The binder covers a patch of strands and loops, bordered by a helix, on an ABC-type transport auxiliary lipoprotein component domain-containing protein from Glaciecola. This surface mixes nonpolar side chains with aspartates and exposed backbone.

Target sequence: MQKMFMLTVFCLLVMSCGTISRSPDPTYYLFDAEPAAQKQRTTNARIKLEKINLPDYLSTNQLVMRDTGQVLIKANYHSWADSLDDAIGRALLNDLNNLNENSEFVSRCNSCDSISVTIEHFYPGADGKLLLSGFFEISSKNAENTLSRFQFVDDLSIDGYANAVKQMREQVGTLAAQINLKL

Starting design, a 63-residue minibinder: MSNTVIYKIVIDGKEYYLAIHDGKKYILDLDYERLGETTREFPEPIPVLSKETIDKVMEFLNQ

Predicted starting complex, target first:
Amino acid sequence: MQKMFMLTVFCLLVMSCGTISRSPDPTYYLFDAEPAAQKQRTTNARIKLEKINLPDYLSTNQLVMRDTGQVLIKANYHSWADSLDDAIGRALLNDLNNLNENSEFVSRCNSCDSISVTIEHFYPGADGKLLLSGFFEISSKNAENTLSRFQFVDDLSIDGYANAVKQMREQVGTLAAQINLKL
Amino acid sequence: MSNTVIYKIVIDGKEYYLAIHDGKKYILDLDYERLGETTREFPEPIPVLSKETIDKVMEFLNQ
Repeated sequence: MQKMFMLTVFCLLVMSCGTISRSPDPTYYLFDAEPAAQKQRTTNARIKLEKINLPDYLSTNQLVMRDTGQVLIKANYHSWADSLDDAIGRALLNDLNNLNENSEFVSRCNSCDSISVTIEHFYPGADGKLLLSGFFEISSKNAENTLSRFQFVDDLSIDGYANAVKQMREQVGTLAAQINLKL
Repeated sequence: MSNTVIYKIVIDGKEYYLAIHDGKKYILDLDYERLGETTREFPEPIPVLSKETIDKVMEFLNQ
């Protein structure tokens, strides 16, 4: 406190009539990748991607951020265009199918090896970091199941939710690459 | 560890930082030269998420 008196309290106690704020228009965010070009697969093998498991705080449509402590802040005017589990699932399917030349990744299959992904943390923070963490499990009839944890921490480069969503989409690409390496 | 979030706001066409720091709201200009406390509400401003800016504001607030 003592050193802060040099930081003048010549502050804007804002009493301006010209600053009446409008409520912002709602913004809806997509997690889309443009469809990849058609690929010819060298096998008929298919791998099922299970529905993405999200914690409850990510199961609403609002974007969230974390303060520098333990408080989540939900945005009132920034929402995912559809449910985040579906958005992540489509992005992962797209990215896996672009990366893997042997197998096709699908959302439905009765008798396939499978991948289960559980997200624990996925949000920008007021500390300037973007966190994606959780684990995935690869299940196979002919091999021992494997479980792998992941944690991606990236610096955010630009203010606002739009860049955070862009970098979040890139982290899903990184997750797809790590899953592909374990196959 | 403090509970902080920083926003960018506009007052009379000029940009400022709004820092919510341990339950109090402070307004700074973009040169980090002025600090004031406010009780005014700003409906959902743009969050400051760039690490460089956050570090500078936090350094200023912790002096």

At the outset, binder Thr4 pairs its backbone with target Thr68, and binder Val5 rests on target Met65, Ile73 and Ala126. The binder loop from Pro47 to Ser50 runs along target Asp159 and Gly160, while binder Lys8 forms a salt bridge with that aspartate. All structures and outcomes here come from computation, and none has been measured. Every mutation is in the binder, and each variant is built from and compared with the best design so far.

## Ile11→Trp

Ile11, in the binder's first strand, has no lasting contact with the target. With tryptophan there, predicted binding is essentially unchanged. The indole reaches target Leu13 and Val14, and binder Ile27 picks up target Phe10, but these contacts near the target's N-terminus apparently add little. Isoleucine stays.

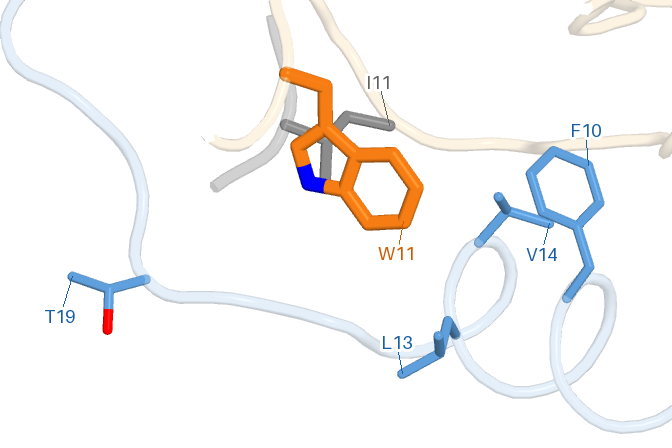
Ile11→Trp near target Phe10, Leu13 and Val14, with the old side chain in gray, the new one in orange and target residues in blue. Only one of the repeated predictions is pictured each time, with dashes for its possible hydrogen bonds; a bond that most other predictions lack is treated as absent in the text.

## Ile27→Val

Binder Ile27 sits in the third strand and only grazes target Leu12. The valine variant performs about the same in silico and is not kept. The shorter side chain makes no persistent contact, which suggests that the original touch matters little.

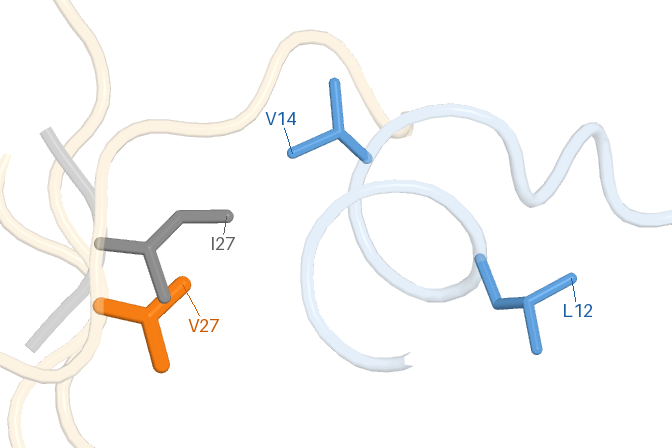
Ile27→Val beside target Leu12 and Val14.

## Leu49→Phe

Binder Leu49, in the interface loop, lies against target Pro124 and Leu156 and hydrogen-bonds through its backbone to Asp159. Predicted binding is far stronger with phenylalanine, and this becomes the best design so far.

Phe49 keeps those interactions and adds packing against target Met65, Gly125, Asp159 and Gly160. The binder shifts, and its Ser50 loses a side-chain hydrogen bond to target Asp159. The broad, flat ring probably fills a largely nonpolar pocket more completely than leucine, outweighing that loss.

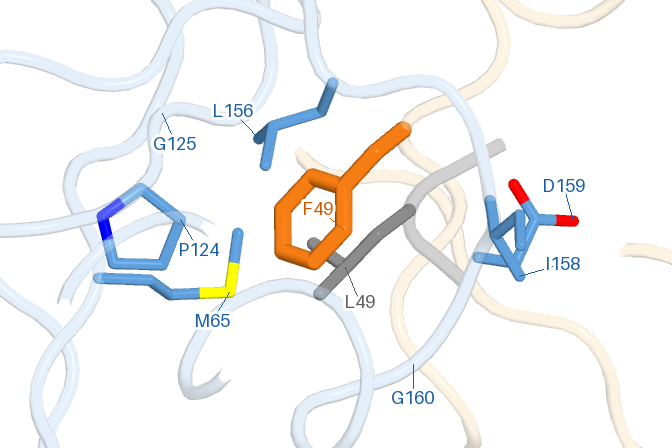
Leu49→Phe among target Met65, Pro124, Gly125, Leu156, Asp159 and Gly160.

## Phe49→Gly

Glycine removes the binder ring that lies between target Met65, Pro124 and Leu156. The mutation is expected to hurt greatly, so Phe49 stays. No reliable placement of the binder emerges, plausibly because glycine both empties the pocket and loosens the loop.

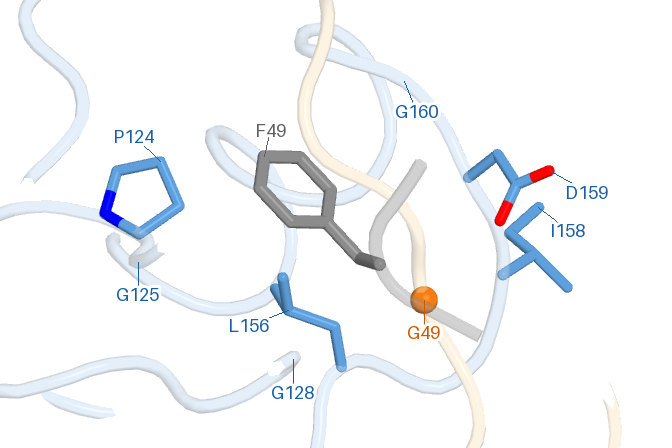
Phe49→Gly with target Pro124, Gly125, Leu156 and Asp159.

## Asn3→Phe and Ile11→Leu

Asn3, in the binder's N-terminal loop, touches and hydrogen-bonds to target Asp67, whereas binder Ile11 has no regular partner. This variant underperforms badly in silico and is set aside. Its binding arrangement is too uncertain to read contacts from. Replacing a hydrogen-bond donor with a nonpolar ring beside an aspartate is a likely cause, although neither mutation is tested alone.

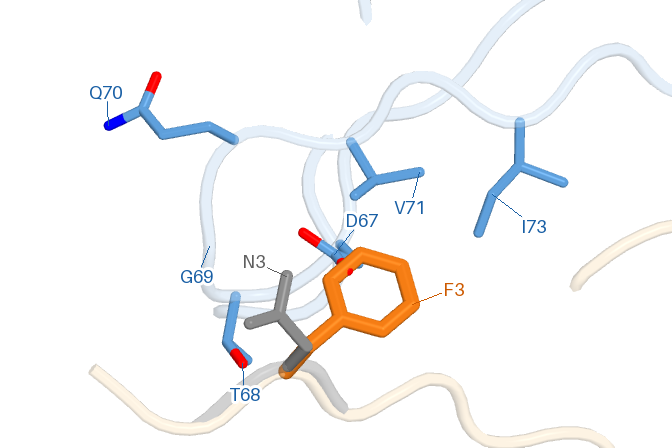
Asn3→Phe, with the variant laid onto the earlier design's pose, near target Asp67, Thr68 and Val71.

## Pro47→Leu

In the binder loop, Pro47 nestles against target Met65, Gly160 and Tyr161 and shares a backbone hydrogen bond with Gly160. Leucine makes predicted binding far weaker, and proline is retained. The variant has no dependable modelled pose. Proline's compact ring may both fit this spot and hold the backbone in shape for the hydrogen bond, which a longer, more flexible residue would do less well.

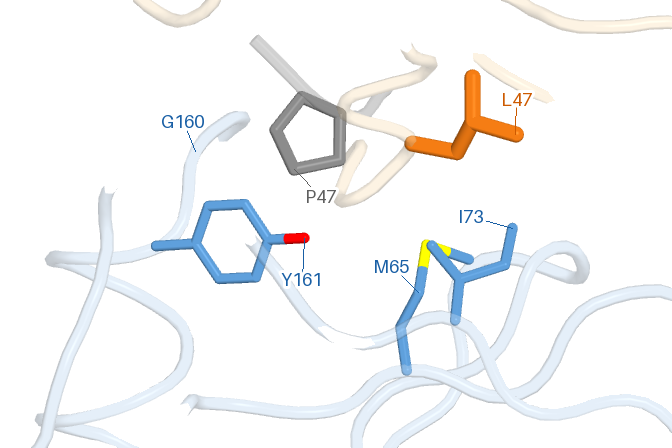
Pro47→Leu beside target Met65, Ile73, Gly160 and Tyr161.

## Met1→Glu and Asn3→Met

At the binder's N-terminus, Met1 brushes target Thr68, and Asn3 hydrogen-bonds to target Asp67. Together the mutations are expected to hurt, and neither is kept.

Glu1 finds no stable partner, Met3 lies against target Val71 instead of Asp67, and binder Thr4 stops packing against target Thr68. Both variants that replace Asn3 fare worse, which points to its polar contact, though each carries a second mutation.

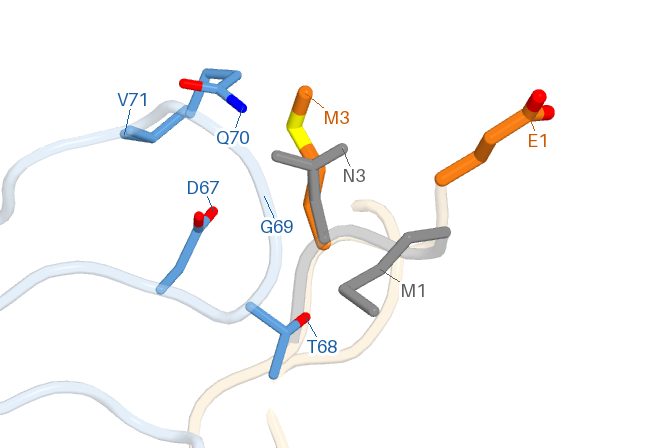
Asn3→Met and Met1→Glu along target Asp67, Thr68, Gly69 and Val71.

## Tyr7→Lys and Leu35→Tyr

Tyr7, in the binder's first strand, lightly touches target Met65 and Ile73. Leu35, in its fourth strand, has no consistent target contact in the best design so far. Predicted binding is much weaker for the pair, which is dropped.

The binder cannot be placed with confidence, and the sparse original contacts do not explain so large a loss. Lysine may bring charge too near a nonpolar patch, or either mutation may disturb the binder's fold.

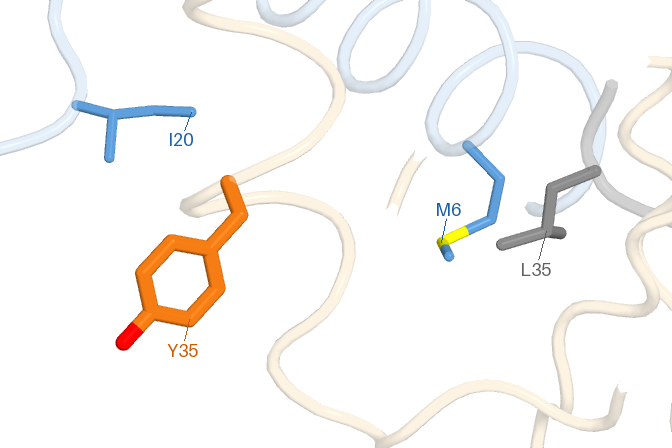
Leu35→Tyr, with the variant laid onto the earlier design's pose, near target Met6 and Ile20.

## Gly36→Tyr and Phe49→Trp

Gly36, in the binder's fourth strand, makes no sustained target contact, while binder Phe49 occupies the pocket formed by target Met65, Pro124 and Leu156. In silico, the variant underperforms by a wide margin and is not carried forward.

Tyr36 gains no steady contact. Trp49 reaches target Gly128 and Ala164 and hydrogen-bonds to the Gly125 backbone, but leaves Met65 and Gly160. The binder shifts, and its Asn3 and Thr4 lose their hydrogen bonds to target Asp67 and Thr68. The indole may be too large to fit while both ends of the interface stay seated, although Tyr36 could also contribute.

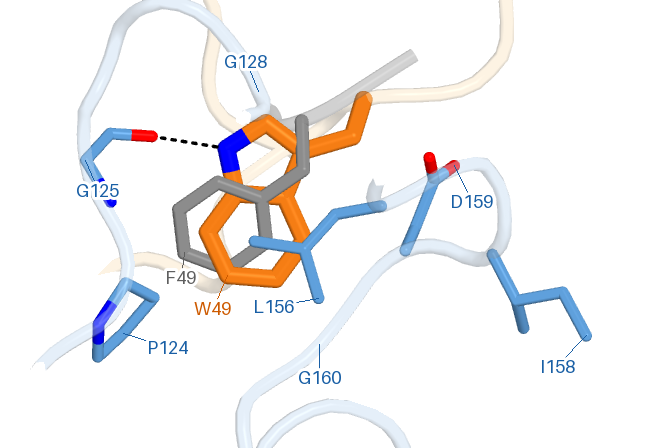
Phe49→Trp among target Pro124, Gly125, Gly128, Leu156 and Asp159.

## Pro43→Leu and Val48→Asp

Both are binder loop positions, with Pro43 against target Ile20 and Pro24, and Val48 against target Asp159. The combination is expected to hurt severely and is discarded. It yields no trustworthy pose. Repulsion between the new Asp48 and target Asp159 is a reasonable explanation, but its effect cannot be separated from that of Leu43.

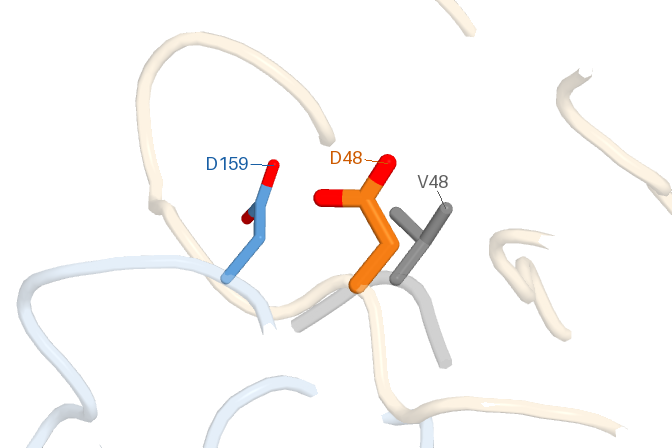
Val48→Asp next to target Asp159.

## Ser50→Gln and Phe60→Lys

Binder loop residue Ser50 hydrogen-bonds through its backbone to target Asp159, and Phe60, in the binder's helix, has no lasting target contact. This variant outperforms the best design so far in silico, and both mutations are carried forward.

Gln50 keeps the backbone bond and also packs against target Asp159, while Lys60 stays out of the interface. The gain could come from that packing, from a more polar helix, or from both.

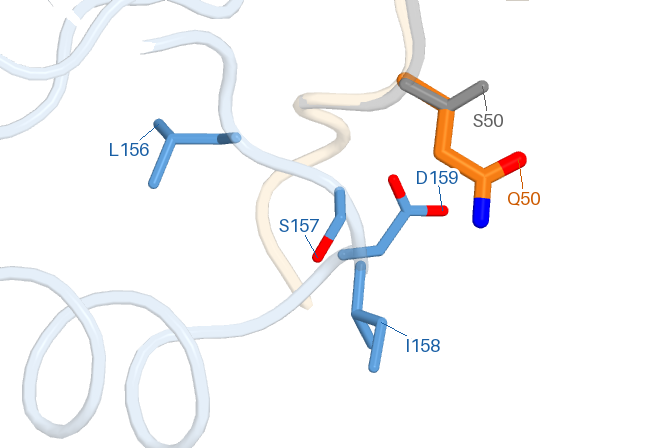
Ser50→Gln alongside target Leu156, Ser157, Ile158 and Asp159.

## Glu44→Asp

In the best design so far, binder loop residue Glu44 leans on target Pro24. Shortening it to aspartate gives stronger predicted binding, and the mutation is kept.

Asp44 still touches target Pro24, adds Tyr77 and His78, and hydrogen-bonds to the histidine. Since the charge is unchanged, the benefit probably comes from geometry, with one less methylene placing the carboxylate where the histidine can meet it.

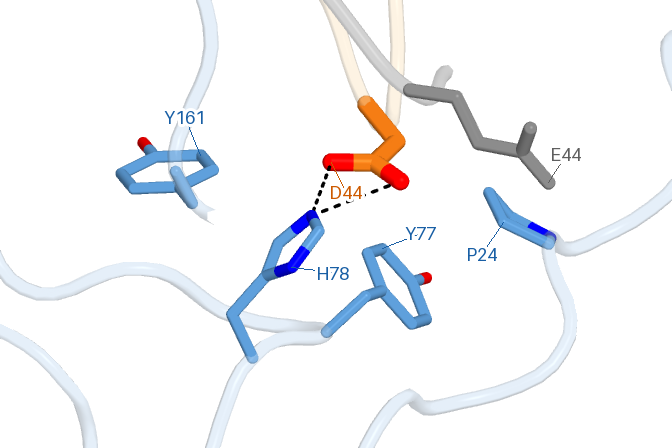
Glu44→Asp with target Pro24, Tyr77, His78 and Tyr161.

## Pro43→Asp

The neighboring binder residue, Pro43, also rests on target Pro24. Aspartate here is expected neither to help nor to hurt, so proline stays. Asp43 touches target Pro24 and Tyr77 without gaining a hydrogen bond. The loop seems not to depend on proline's rigidity at this position.

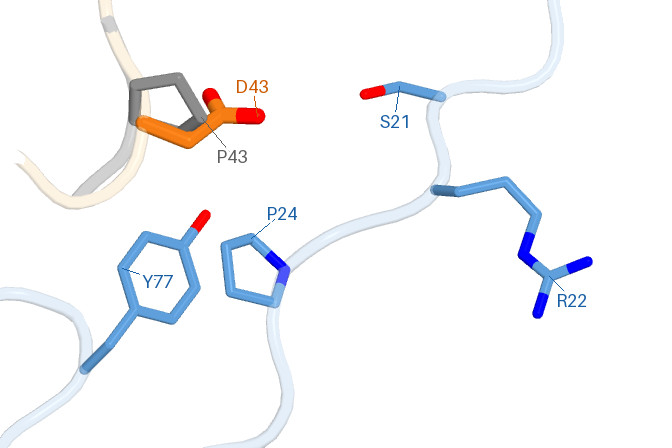
Pro43→Asp near target Ser21, Arg22, Pro24 and Tyr77.

## Val48→Ile

Binder Val48 lies against target Asp159, and isoleucine extends it by one carbon. Predicted binding holds about level, and valine is retained. Ile48 makes the same contact, while binder Lys8 loses its salt bridge to target Asp159. Either branched, uncharged side chain appears to serve, and the salt bridge may be dispensable.

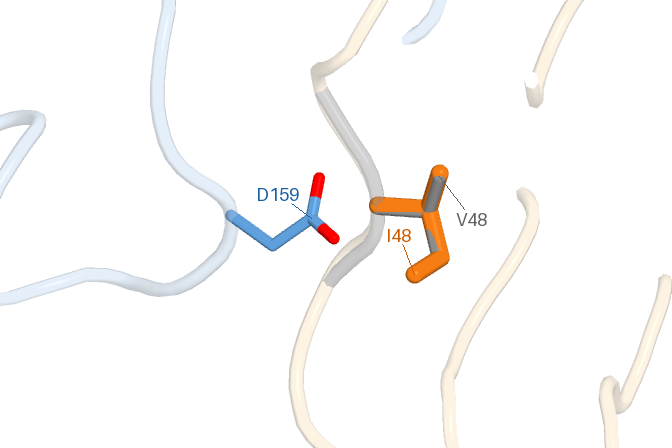
Val48→Ile against target Asp159.

## Gln50→Asn

Binder Gln50 meets target Asp159 through both packing and a backbone hydrogen bond. The shorter amide performs much the same in silico, leaving glutamine in place. Asn50 keeps only the backbone bond. This suggests that the packing is worth little, and cautions against crediting it for the gain from Ser50→Gln with Phe60→Lys.

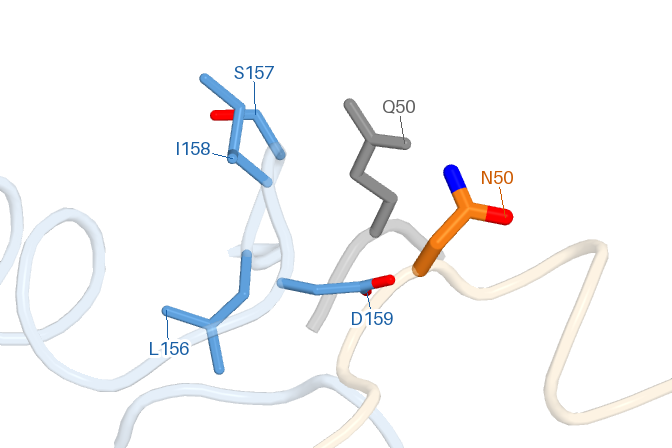
Gln50→Asn beside target Leu156, Ser157, Ile158 and Asp159.

## Arg40→Glu

This mutation reverses the charge of a binder loop residue with no regular target partner. It makes no appreciable difference to predicted binding and is not adopted. Glu40 likewise has no stable contact, so the position is probably too remote for its charge to matter.

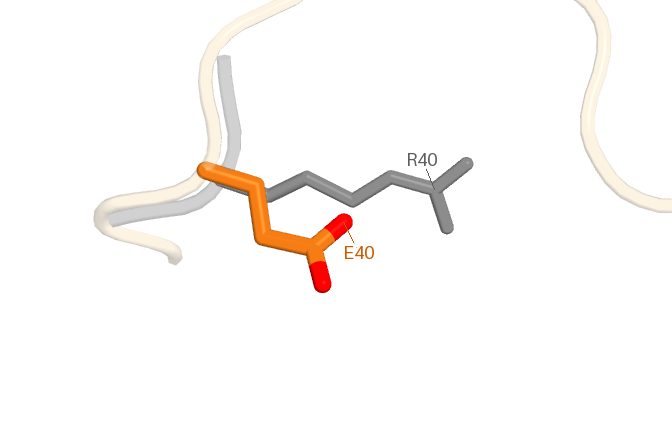
Arg40→Glu, with no target residue close enough to be drawn.

## Ile54→Ala

Ile54 extends from the binder's helix onto target Asp127. The alanine variant underperforms in silico, so isoleucine remains. Ala54 loses that contact and only skims target Ala126. A methyl group is likely too short to bridge the gap between the helix and this target loop.

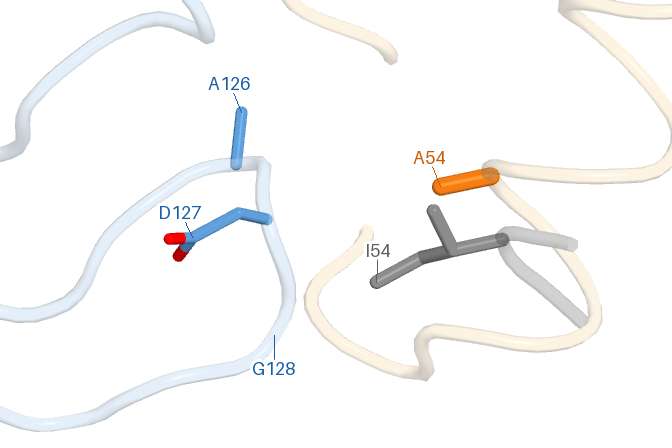
Ile54→Ala facing target Ala126, Asp127 and Gly128.

## Ile46→Thr

Binder loop residue Ile46 sits against target Asp159. With threonine, predicted binding is about as strong as before, and the mutation is not kept. Thr46 preserves the contact, suggesting that a smaller, polar side chain with similar branching can do the same job.

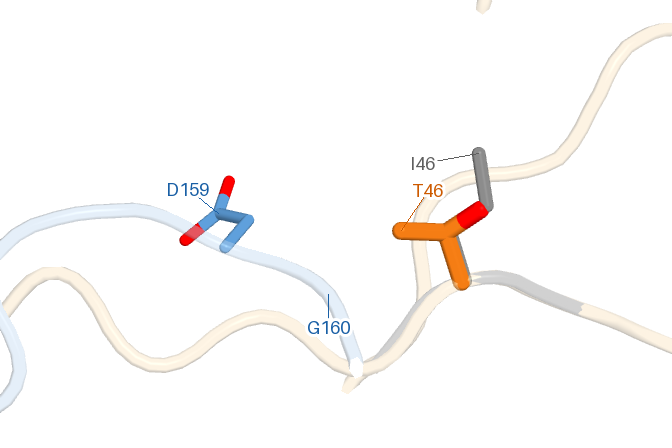
Ile46→Thr next to target Asp159 and Gly160.

## What this target wants from a binder

The best design overall carries Glu44→Asp, Leu49→Phe, Ser50→Gln and Phe60→Lys. Its predicted binding is far stronger than that of the starting design, and its interface is modelled with confidence.

Final sequence: MSNTVIYKIVIDGKEYYLAIHDGKKYILDLDYERLGETTREFPDPIPVFQKETIDKVMEKLNQ

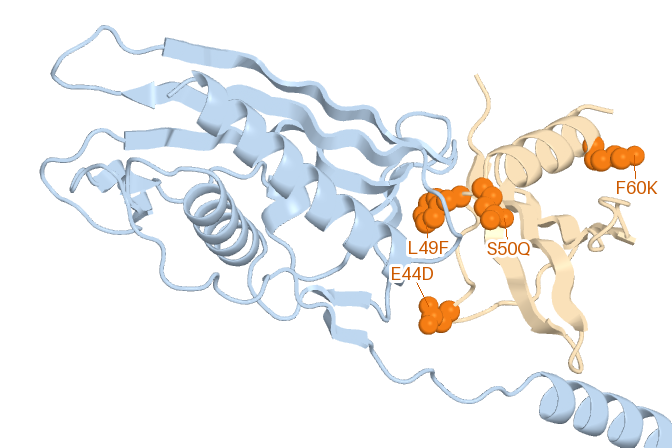
The whole final complex, with the target in pale blue, the binder in pale orange and side chains that differ from the start as orange spheres.

Above all, the predictions favor phenylalanine at binder position 49, in the pocket lined by target Met65, Pro124, Gly125 and Leu156. Leucine and glycine both fall far short, as does tryptophan when paired with Gly36→Tyr. They also favor proline at binder position 47 against target Gly160 and Tyr161, aspartate at 44 within reach of target His78, and the bulk of isoleucine at 54 against target Asp127. At the other end of the interface, the favored designs keep binder Asn3 bonded to target Asp67 and the backbone of binder Thr4 paired with target Thr68.

Around target Asp159, the predictions allow more freedom, with binder residues 49 and 50 supplying hydrogen bonds through their backbone. Binder position 46 accepts isoleucine or threonine, 48 valine or isoleucine, and 50 glutamine or asparagine. Lys60 is favored as part of a pair with Gln50, and its own contribution is unknown. The single mutations at binder positions 11, 27, 40 and 43 offer no computed gain, even where they add contacts.

The predictions argue against emptying the pocket at binder position 49, putting leucine at 47 or trimming 54 to alanine. On the less direct evidence of paired mutations, they also disfavor an oversized ring at 49, a nonpolar residue at 3, lysine at 7, and a negative charge at 48 beside target Asp159.